Interviewer: The target is ribosomal silencing factor RsfS from Bacillota: MDQLTRVVIDAIEDKKGTDIRVYDMKTLSPFMDTMIVCSTQNLRQNNAVVQSIKDKLKEEGLECDMRVEGRQDSKWILVDLKDVVVNVFVQDERDFYGLDKLYRDVFIDRTEEADSTGEEPGA

The starting nanobody, numbered sequentially rather than by an antibody scheme, is: QVQLVETGGGLVQAGGSLRLSCAASGNIPSILFMGWFRQAPGKQRELVAAILGERIPIYADSVKGRFTISRDNTKGSVYLQMNSLKPEDTAVYYCAADATTRSGSDKPYWGRGTQVTVSS

Structure prediction before any mutation:
């Protein structure tokens, strides 16, 4: 998992975003390498997550073009970092759009590396 | 007040093509999501294809390589080119848009739907 993705995940966790899922989009989309989907409790938390991402990217020296799309009263915000696209949902809106179901086959298991040996579940 | 109007549905033989169009009846402000869902009888509505933000197309796995979504940014319209159609693509296709508003609504705008029927 590359540094940009790790910084974004940390930023989401800092604002208590939950159910963070990461998808390898390289074989499916020419427009992004990685899609991240996460949940929050409300519109204020959505906005806090977006600001946390911006702040952490500056702290880590990973400044890049960042485009934020979303309504002030929308339960969904999209953060476009070019190679990484982040979808921040208020919790109950996430299932309606179904991105997790669409992309389950390219889901990246991000359990700790020592715990995520590739042969353990298949044995 | 704002309405999405779908056109282009109909009956087509398997292997054929259709092009769906969706136009807004008003001026939709900034659009986060605009795209297509479908619902077959007895099934849940499912996402087919959409443009995320201004430029990022996404597709259901079942339609990748056969369907192409595009957007006319000057008109706020979205188009779904459906090629190599199969009987399992038979459904009512709904346009949906999730746009920036000041109203506090938590629902996207929906069209009335257009029927697509693919005969074998």
């Amino acid at each position: 998992m590359d540094q940009l993705t790790r910084v974004v995940i940390d930023a989401i966790e800092d604002k208590k975003g939950t159910d963070i899922r990461v998808y390898d989009m390289k074989t499916l989309s020419p427009f992004m390498d990685t899609m991240i989907v996460c949940s929050t409790q409300n519109l204020r938390q959505n906005n806090a997550v977006v600001q946390s991402i911006k702040d952490k990217l500056k702290e880590e020296g990973l400044e890049c073009d960042m485009r934020v799309e979303g309504r002030q009263d929308s339960k969904w915000i999209l953060v476009d970092l070019k190679d990484v696209v982040v979808n921040v949902f208020v919790q109950d809106e996430r299932d309606f759009y179904g991105l997790d179901k669409l992309y389950r086959d390219v889901f990246i298991d991000r359990t700790e590396e020592a715990d995520s040996t590739g042969e353990e579940p298949g044995a | 007040q704002v309405q999405l109007v779908e056109t282009g549905g109909g009956l087509v033989q398997a292997g054929g093509s259709l092009r769906l169009s969706c136009a807004a009846s008003g001026n939709i402000p900034s659009i986060l999501f605009m795209g297509w869902f479908r619902q077959a009888p007895g099934k849940q509505r499912e996402l087919v294809a959409a443009i995320l933000g201004e430029r990022i197309p996404i597709y259901a796995d079942s339609v990748k390589g056969r369907f192409t979504i595009s957007r006319d940014n000057t008109k706020g319209s979205v188009y779904l080119q459906m090629n190599s159609l199969k009987p399992e693509d038979t459904a009512v296709y709904y346009c949906a848009a999730d746009a920036t508003t000041r109203s506090g609504s938590d629902k996207p705008y929906w069209g009335r739907g257009t029927q697509v029927t693919v005969s074998s």

Every structure and binding outcome discussed here is computed, not measured.

What happens with the first candidate, E54Y+R55K in the nanobody's CDR2?

Designer: Predicted affinity decreases. An acid becomes aromatic and arginine gives way to lysine, but neither this candidate nor the start has a reliable placement on the target, so contacts cannot explain the loss.

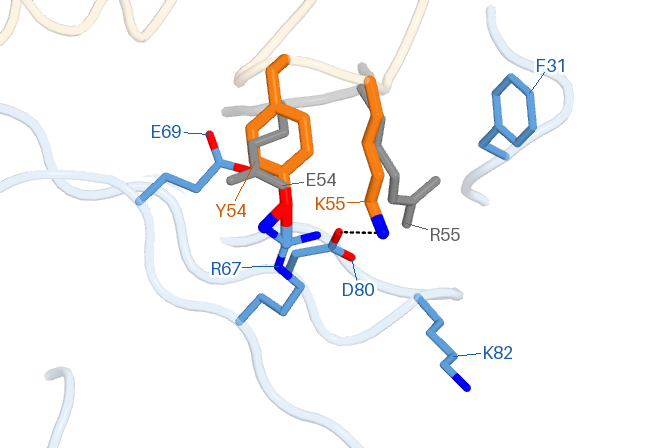
E54Y+R55K is shown with old side chains in gray, new ones in orange, and target F31, R67, E69, D80 and K82 in blue. Here and below, any dashes link polar atoms that lie close in one sampled model; only those that persist from model to model count as bonds in the text.

Interviewer: What about F33M, in CDR1?

Designer: It is expected to be a weaker binder than the start. A rigid ring becomes a flexible chain, though with the binding position uncertain I cannot name a lost contact.

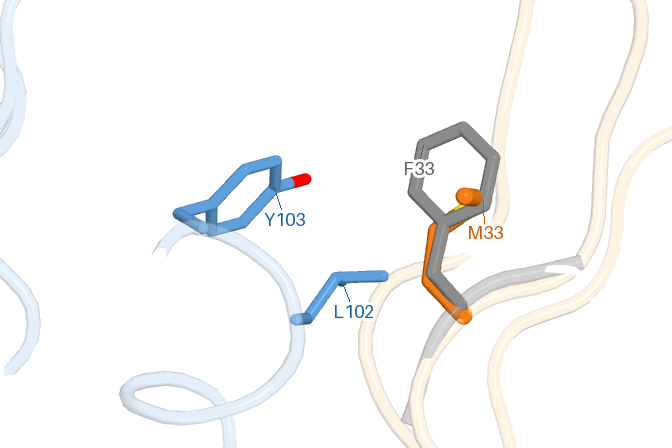
F33M appears with target L102 and Y103, the old binder laid onto the new pose.

Interviewer: And L52F, in CDR2?

Designer: Predicted affinity decreases here too. The side chain stays hydrophobic and grows bulkier, but there is no dependable complex to show whether size is the problem.

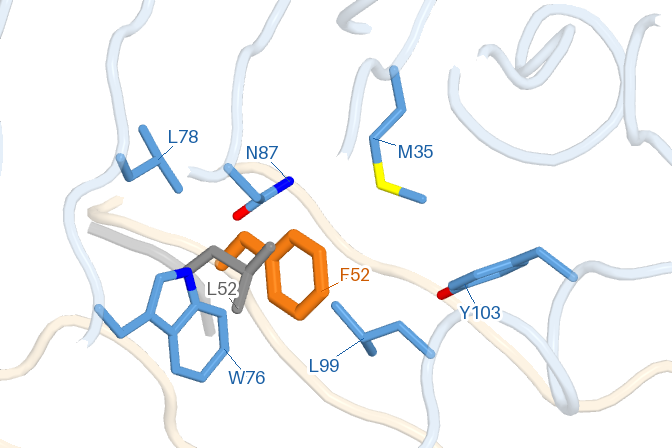
L52F is drawn with target residues including W76, L78 and Y103.

Interviewer: How does D98S in CDR3 fare?

Designer: Predicted affinity is about unchanged. Replacing the negative charge with a small hydroxyl leaves the placement unresolved, and the start remains the current lead.

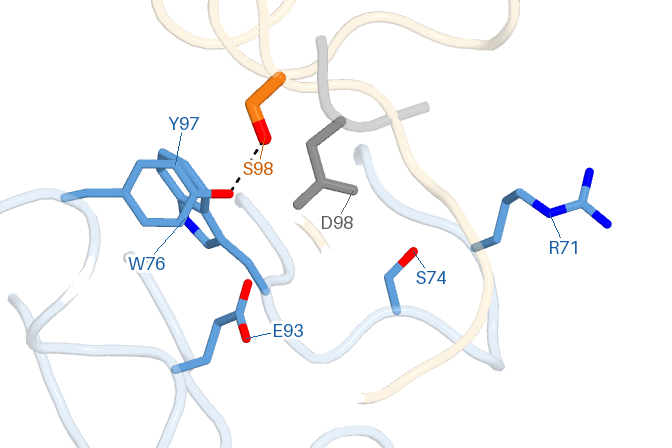
D98S is shown with target R71, S74, W76, E93 and Y97.

Interviewer: What does F33L+G53P do, across CDR1 and CDR2?

Designer: It gives what is expected to be a weaker binder. Leucine removes an aromatic ring, and proline restricts a backbone that glycine leaves flexible. Either could matter, and no trustworthy contacts separate them.

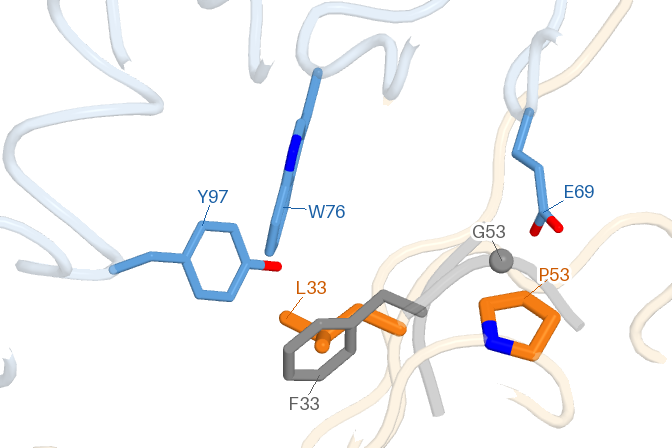
F33L+G53P appears with target E69, W76 and Y97.

Interviewer: And I58V+D98F, in CDR2 and CDR3?

Designer: Predicted affinity stays roughly level. One swap trims a hydrophobic side chain and the other trades an acid for a ring. The binding position is still uncertain, and neither is kept.

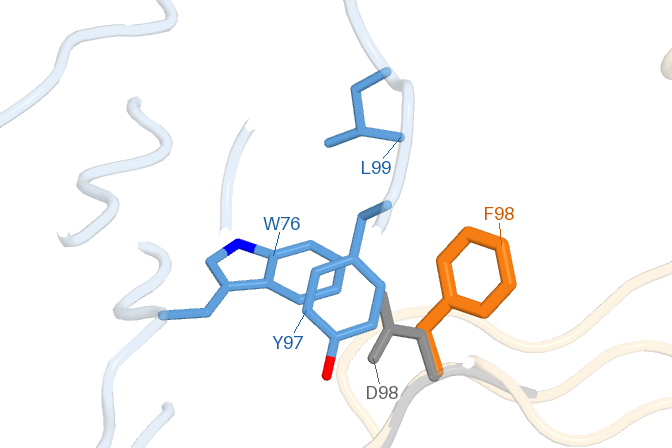
D98F is shown with target W76, Y97 and L99, the old binder laid onto the new pose.

Interviewer: What comes of L32V, in CDR1?

Designer: Predicted affinity increases, and this becomes the current lead. The nanobody now adopts a credible pose, with its V32 resting against target E69 and W76. Valine is shorter than leucine and branches nearer the backbone, so it may let the loop sit closer. That is an inference, as the start offers no reliable contacts for comparison.

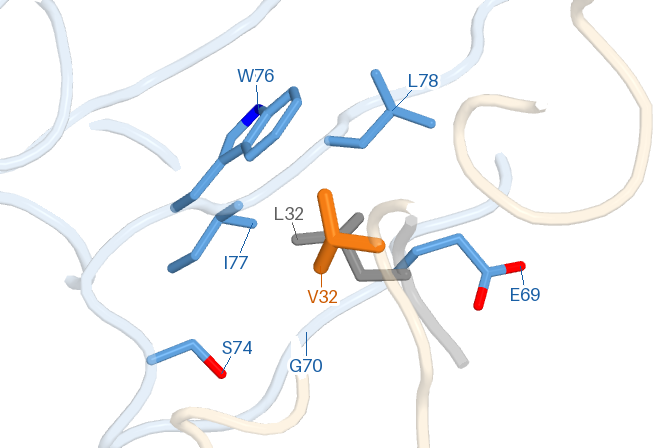
L32V is drawn with target residues including E69, W76 and L78.

Interviewer: With V32 in place, what about D106S in CDR3?

Designer: There is little change in predicted affinity, so the current lead stands. Binder D106 forms a salt bridge with target K75, whereas serine only grazes target D73, S74, K75 and E93. The bridge seems to contribute little, as is common when water competes for the charges.

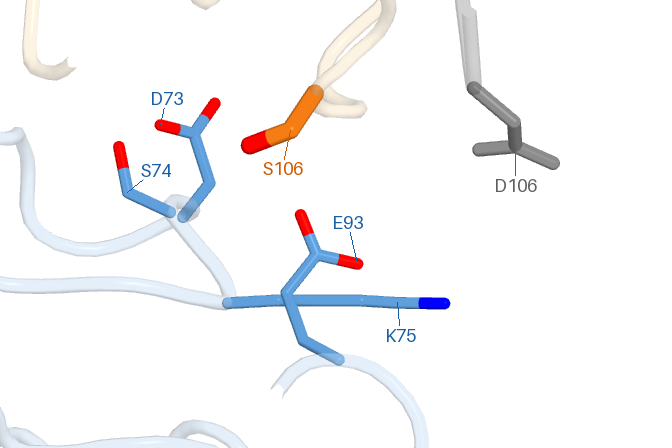
D106S appears with target D73, S74, K75 and E93, the old binder laid onto the new pose.

Interviewer: And R55S, in CDR2?

Designer: Predicted affinity decreases sharply. Binder R55 makes a salt bridge with target D80 and hydrogen bonds to the backbone of target F31 and K82. Serine has neither the reach nor the charge to do this, and the pose becomes unreliable, which suggests that the arginine is an anchor.

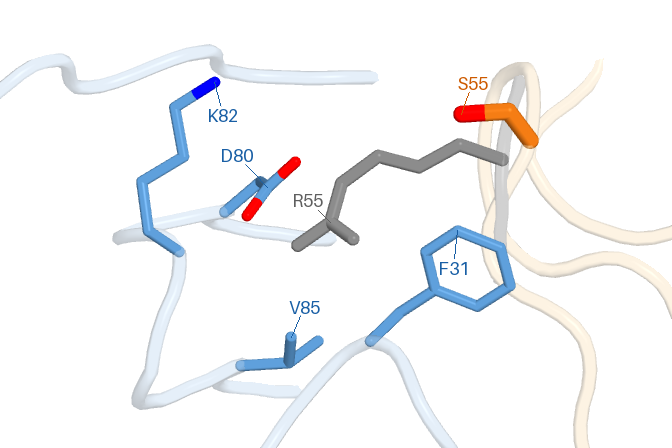
R55S is shown with target F31, D80, K82 and V85.

Interviewer: How about I56P+T101Q, in CDR2 and CDR3?

Designer: That candidate is expected to be a much weaker binder. In the current lead, I56 lies against target V85, while T101 only brushes target D73. After the swaps, no convincing placement remains. Proline could disturb the hydrophobic contact and the backbone beside binder R55, but the glutamine cannot be ruled out.

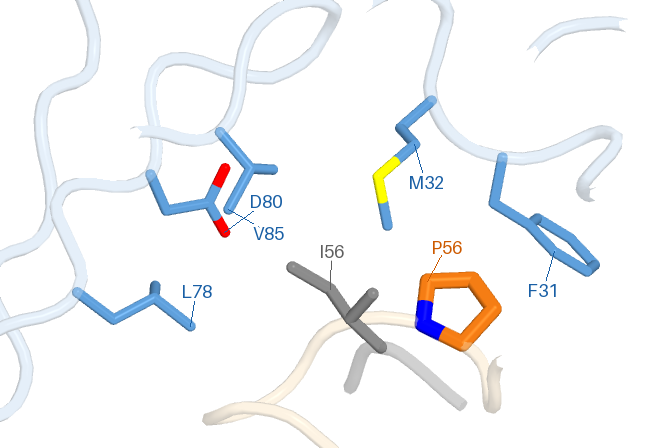
I56P is drawn with target F31, M32, L78, D80 and V85.

Interviewer: What happens with P29S+E54Y, in CDR1 and CDR2?

Designer: Predicted affinity increases, and both swaps join V32 in the current lead. Binder position 29 skims target R71 before and after. Binder E54 has a salt bridge with target R67 but also sits near the negative target E69. Tyrosine removes that likely repulsion, leans on R67 and hydrogen bonds to target K82.

This is a plausible source of the gain, although neither swap is isolated. E54Y also appears in the unfavorable pairing with R55K, so the surrounding sequence seems to matter.

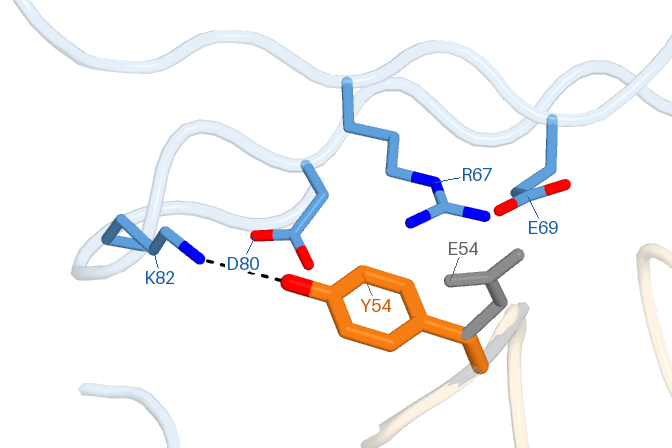
E54Y appears with target R67, E69, D80 and K82.

Interviewer: What if V32L now restores the original CDR1 leucine?

Designer: A large decrease in predicted affinity follows. Leucine keeps valine's contacts with target E69 and W76 and adds target L78, and binder Y54 gains a backbone hydrogen bond with E69. However, binder R55 loses both its packing against target K82 and its bond to that residue's backbone. The longer side chain may shift the nanobody enough to loosen its anchor, so added contacts need not mean a better fit.

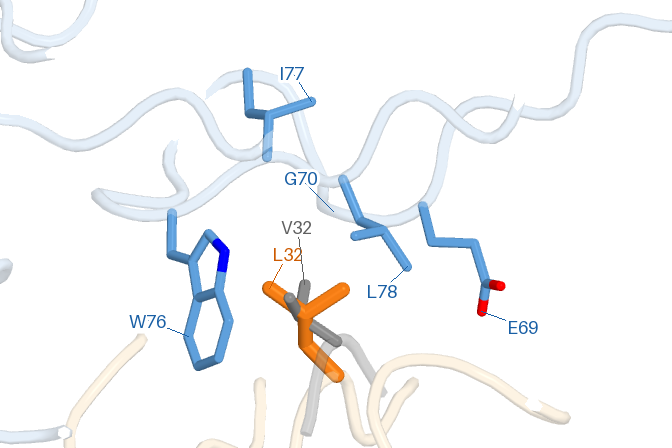
V32L is shown with target residues including E69, W76 and L78.

Interviewer: And V32R+D98K, in CDR1 and CDR3?

Designer: It is expected to be a far weaker binder. Binder V32 touches target E69 and W76. Binder D98 contacts target W76 and Y97, hydrogen bonds to Y97 and lies near the like charge of target E93. Positive side chains might seem suited to those acids, yet the candidate has no dependable pose. Long, charged groups may fit poorly around W76, though I cannot divide the blame.

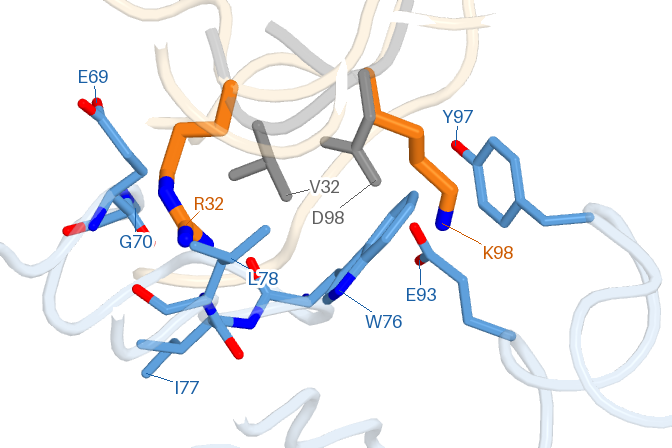
V32R+D98K appears with target residues including E69, W76, E93 and Y97, the variant laid onto the earlier design's pose.

Interviewer: What about I56F+D98F, in CDR2 and CDR3?

Designer: Predicted affinity decreases. Binder F56 retains isoleucine's contacts with target M32 and V85 and also reaches target F31 and D80. Binder F98 gives up the hydrogen bond to target Y97 while lying against target K75, W76, E93 and Y97, and binder D106 picks up target S74.

Meanwhile, binder R55 loses its bonds to the backbone of target F31 and K82, along with its packing against K82. Crowding by the neighboring ring at 56 is a reasonable guess, but the swaps come together.

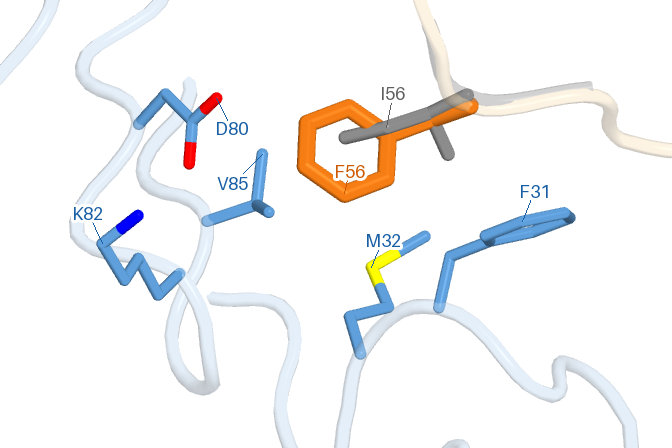
I56F is drawn with target F31, M32, D80, K82 and V85.

Interviewer: How does G53K in CDR2 turn out?

Designer: Predicted affinity decreases steeply. Binder G53 makes only glancing contact with target E69 and L78, and with lysine the placement becomes uncertain. There may be no room for a long side chain, or the loop may need a backbone shape that glycine adopts easily.

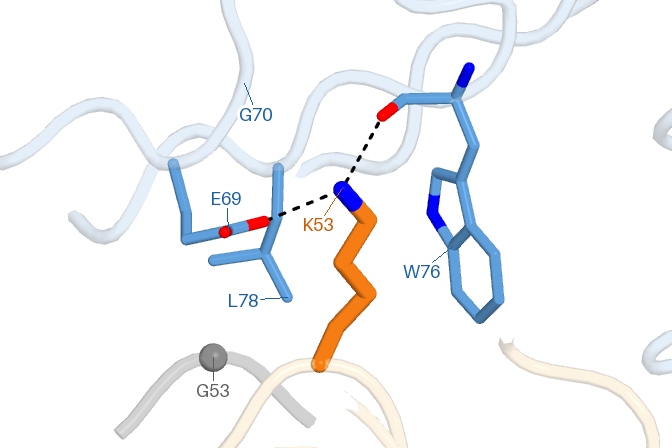
G53K is shown with target E69, G70, W76 and L78.

Interviewer: And D98F+D106S, both in CDR3?

Designer: This is expected to be a stronger binder, and both swaps enter the current lead. Binder F98 sits against target W76 and E93, giving up aspartate's contacts with target Y97 but removing a negative charge near E93. Binder D106 has no consistent partner by this stage, whereas S106 touches target S74 and hydrogen bonds to it.

Relief of repulsion and the new bond may both help. Neither swap earns sole credit: D106S alone is neutral in an earlier lead, and D98F brings no gain in its other pairings.

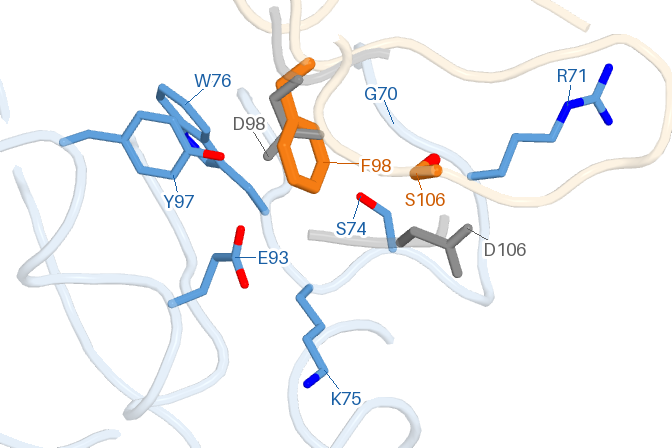
D98F+D106S appears with target residues including S74, W76, E93 and Y97.

Interviewer: What does P57Y do, in CDR2?

Designer: Predicted affinity increases, making this the current lead. Both proline and tyrosine contact target F31, but tyrosine offers a broader, aromatic surface that may suit that ring better. Elsewhere, binder framework residue F37 gains contact with target Y97, while binder S30 loses a hydrogen bond to target E69, so a small overall adjustment may contribute.

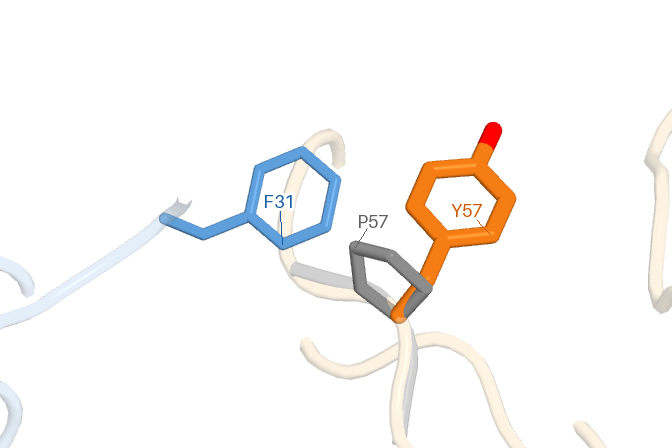
P57Y is shown with target F31.

Interviewer: Which design comes out best overall?

Designer: The one carrying P29S+L32V+E54Y+P57Y+D98F+D106S. It is expected to be a much stronger binder than the start, and its interface is predicted with confidence.

Its sequence is: QVQLVETGGGLVQAGGSLRLSCAASGNISSIVFMGWFRQAPGKQRELVAAILGYRIYIYADSVKGRFTISRDNTKGSVYLQMNSLKPEDTAVYYCAAFATTRSGSSKPYWGRGTQVTVSS

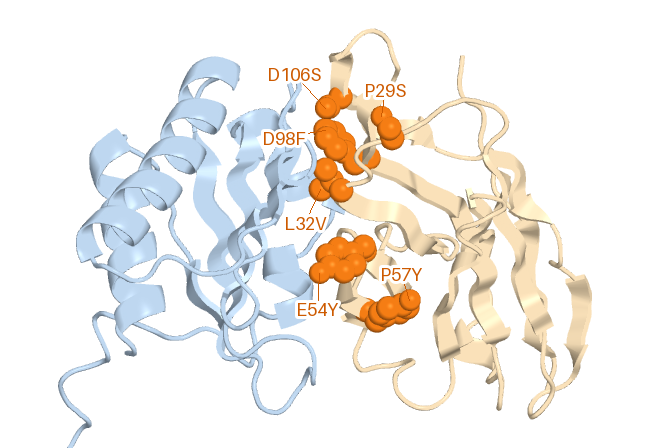
The whole final complex shows the target in pale blue, the binder in pale orange, and side chains that differ from the start as orange spheres.

Interviewer: So what does this target want from a binder?

Designer: The predictions favor hydrophobic cover for target W76, supplied by binder V32, F33, L52 and F98, with compact valine preferred at 32. They also favor arginine at binder 55, reaching target D80 and the backbone of target F31 and K82. Around that anchor, aromatic and aliphatic side chains fill out CDR2: binder Y54, I56, Y57 and I58 meet target R67, V85, F31 and Y103, respectively.

In CDR3, uncharged F98 and S106 are favored as a pair, with the serine beside target S74. Further modelled support comes from binder F37 against target Y97, and from binder S30, R45 and K64 bonding to the backbone of target G70, F96 and L28, respectively.

In the binder, the predictions argue against shortening R55 to serine, or placing leucine at 32 or lysine at 53. Methionine at 33 and phenylalanine at 52 are disfavored too, though only in the uncertain starting design. Paired swaps add caution about proline at 53 or 56, a ring at 56, and positive charges at 32 and 98. Above all, they favor a fit that preserves the hydrogen bonds of binder R55 over extra packing gained at their expense.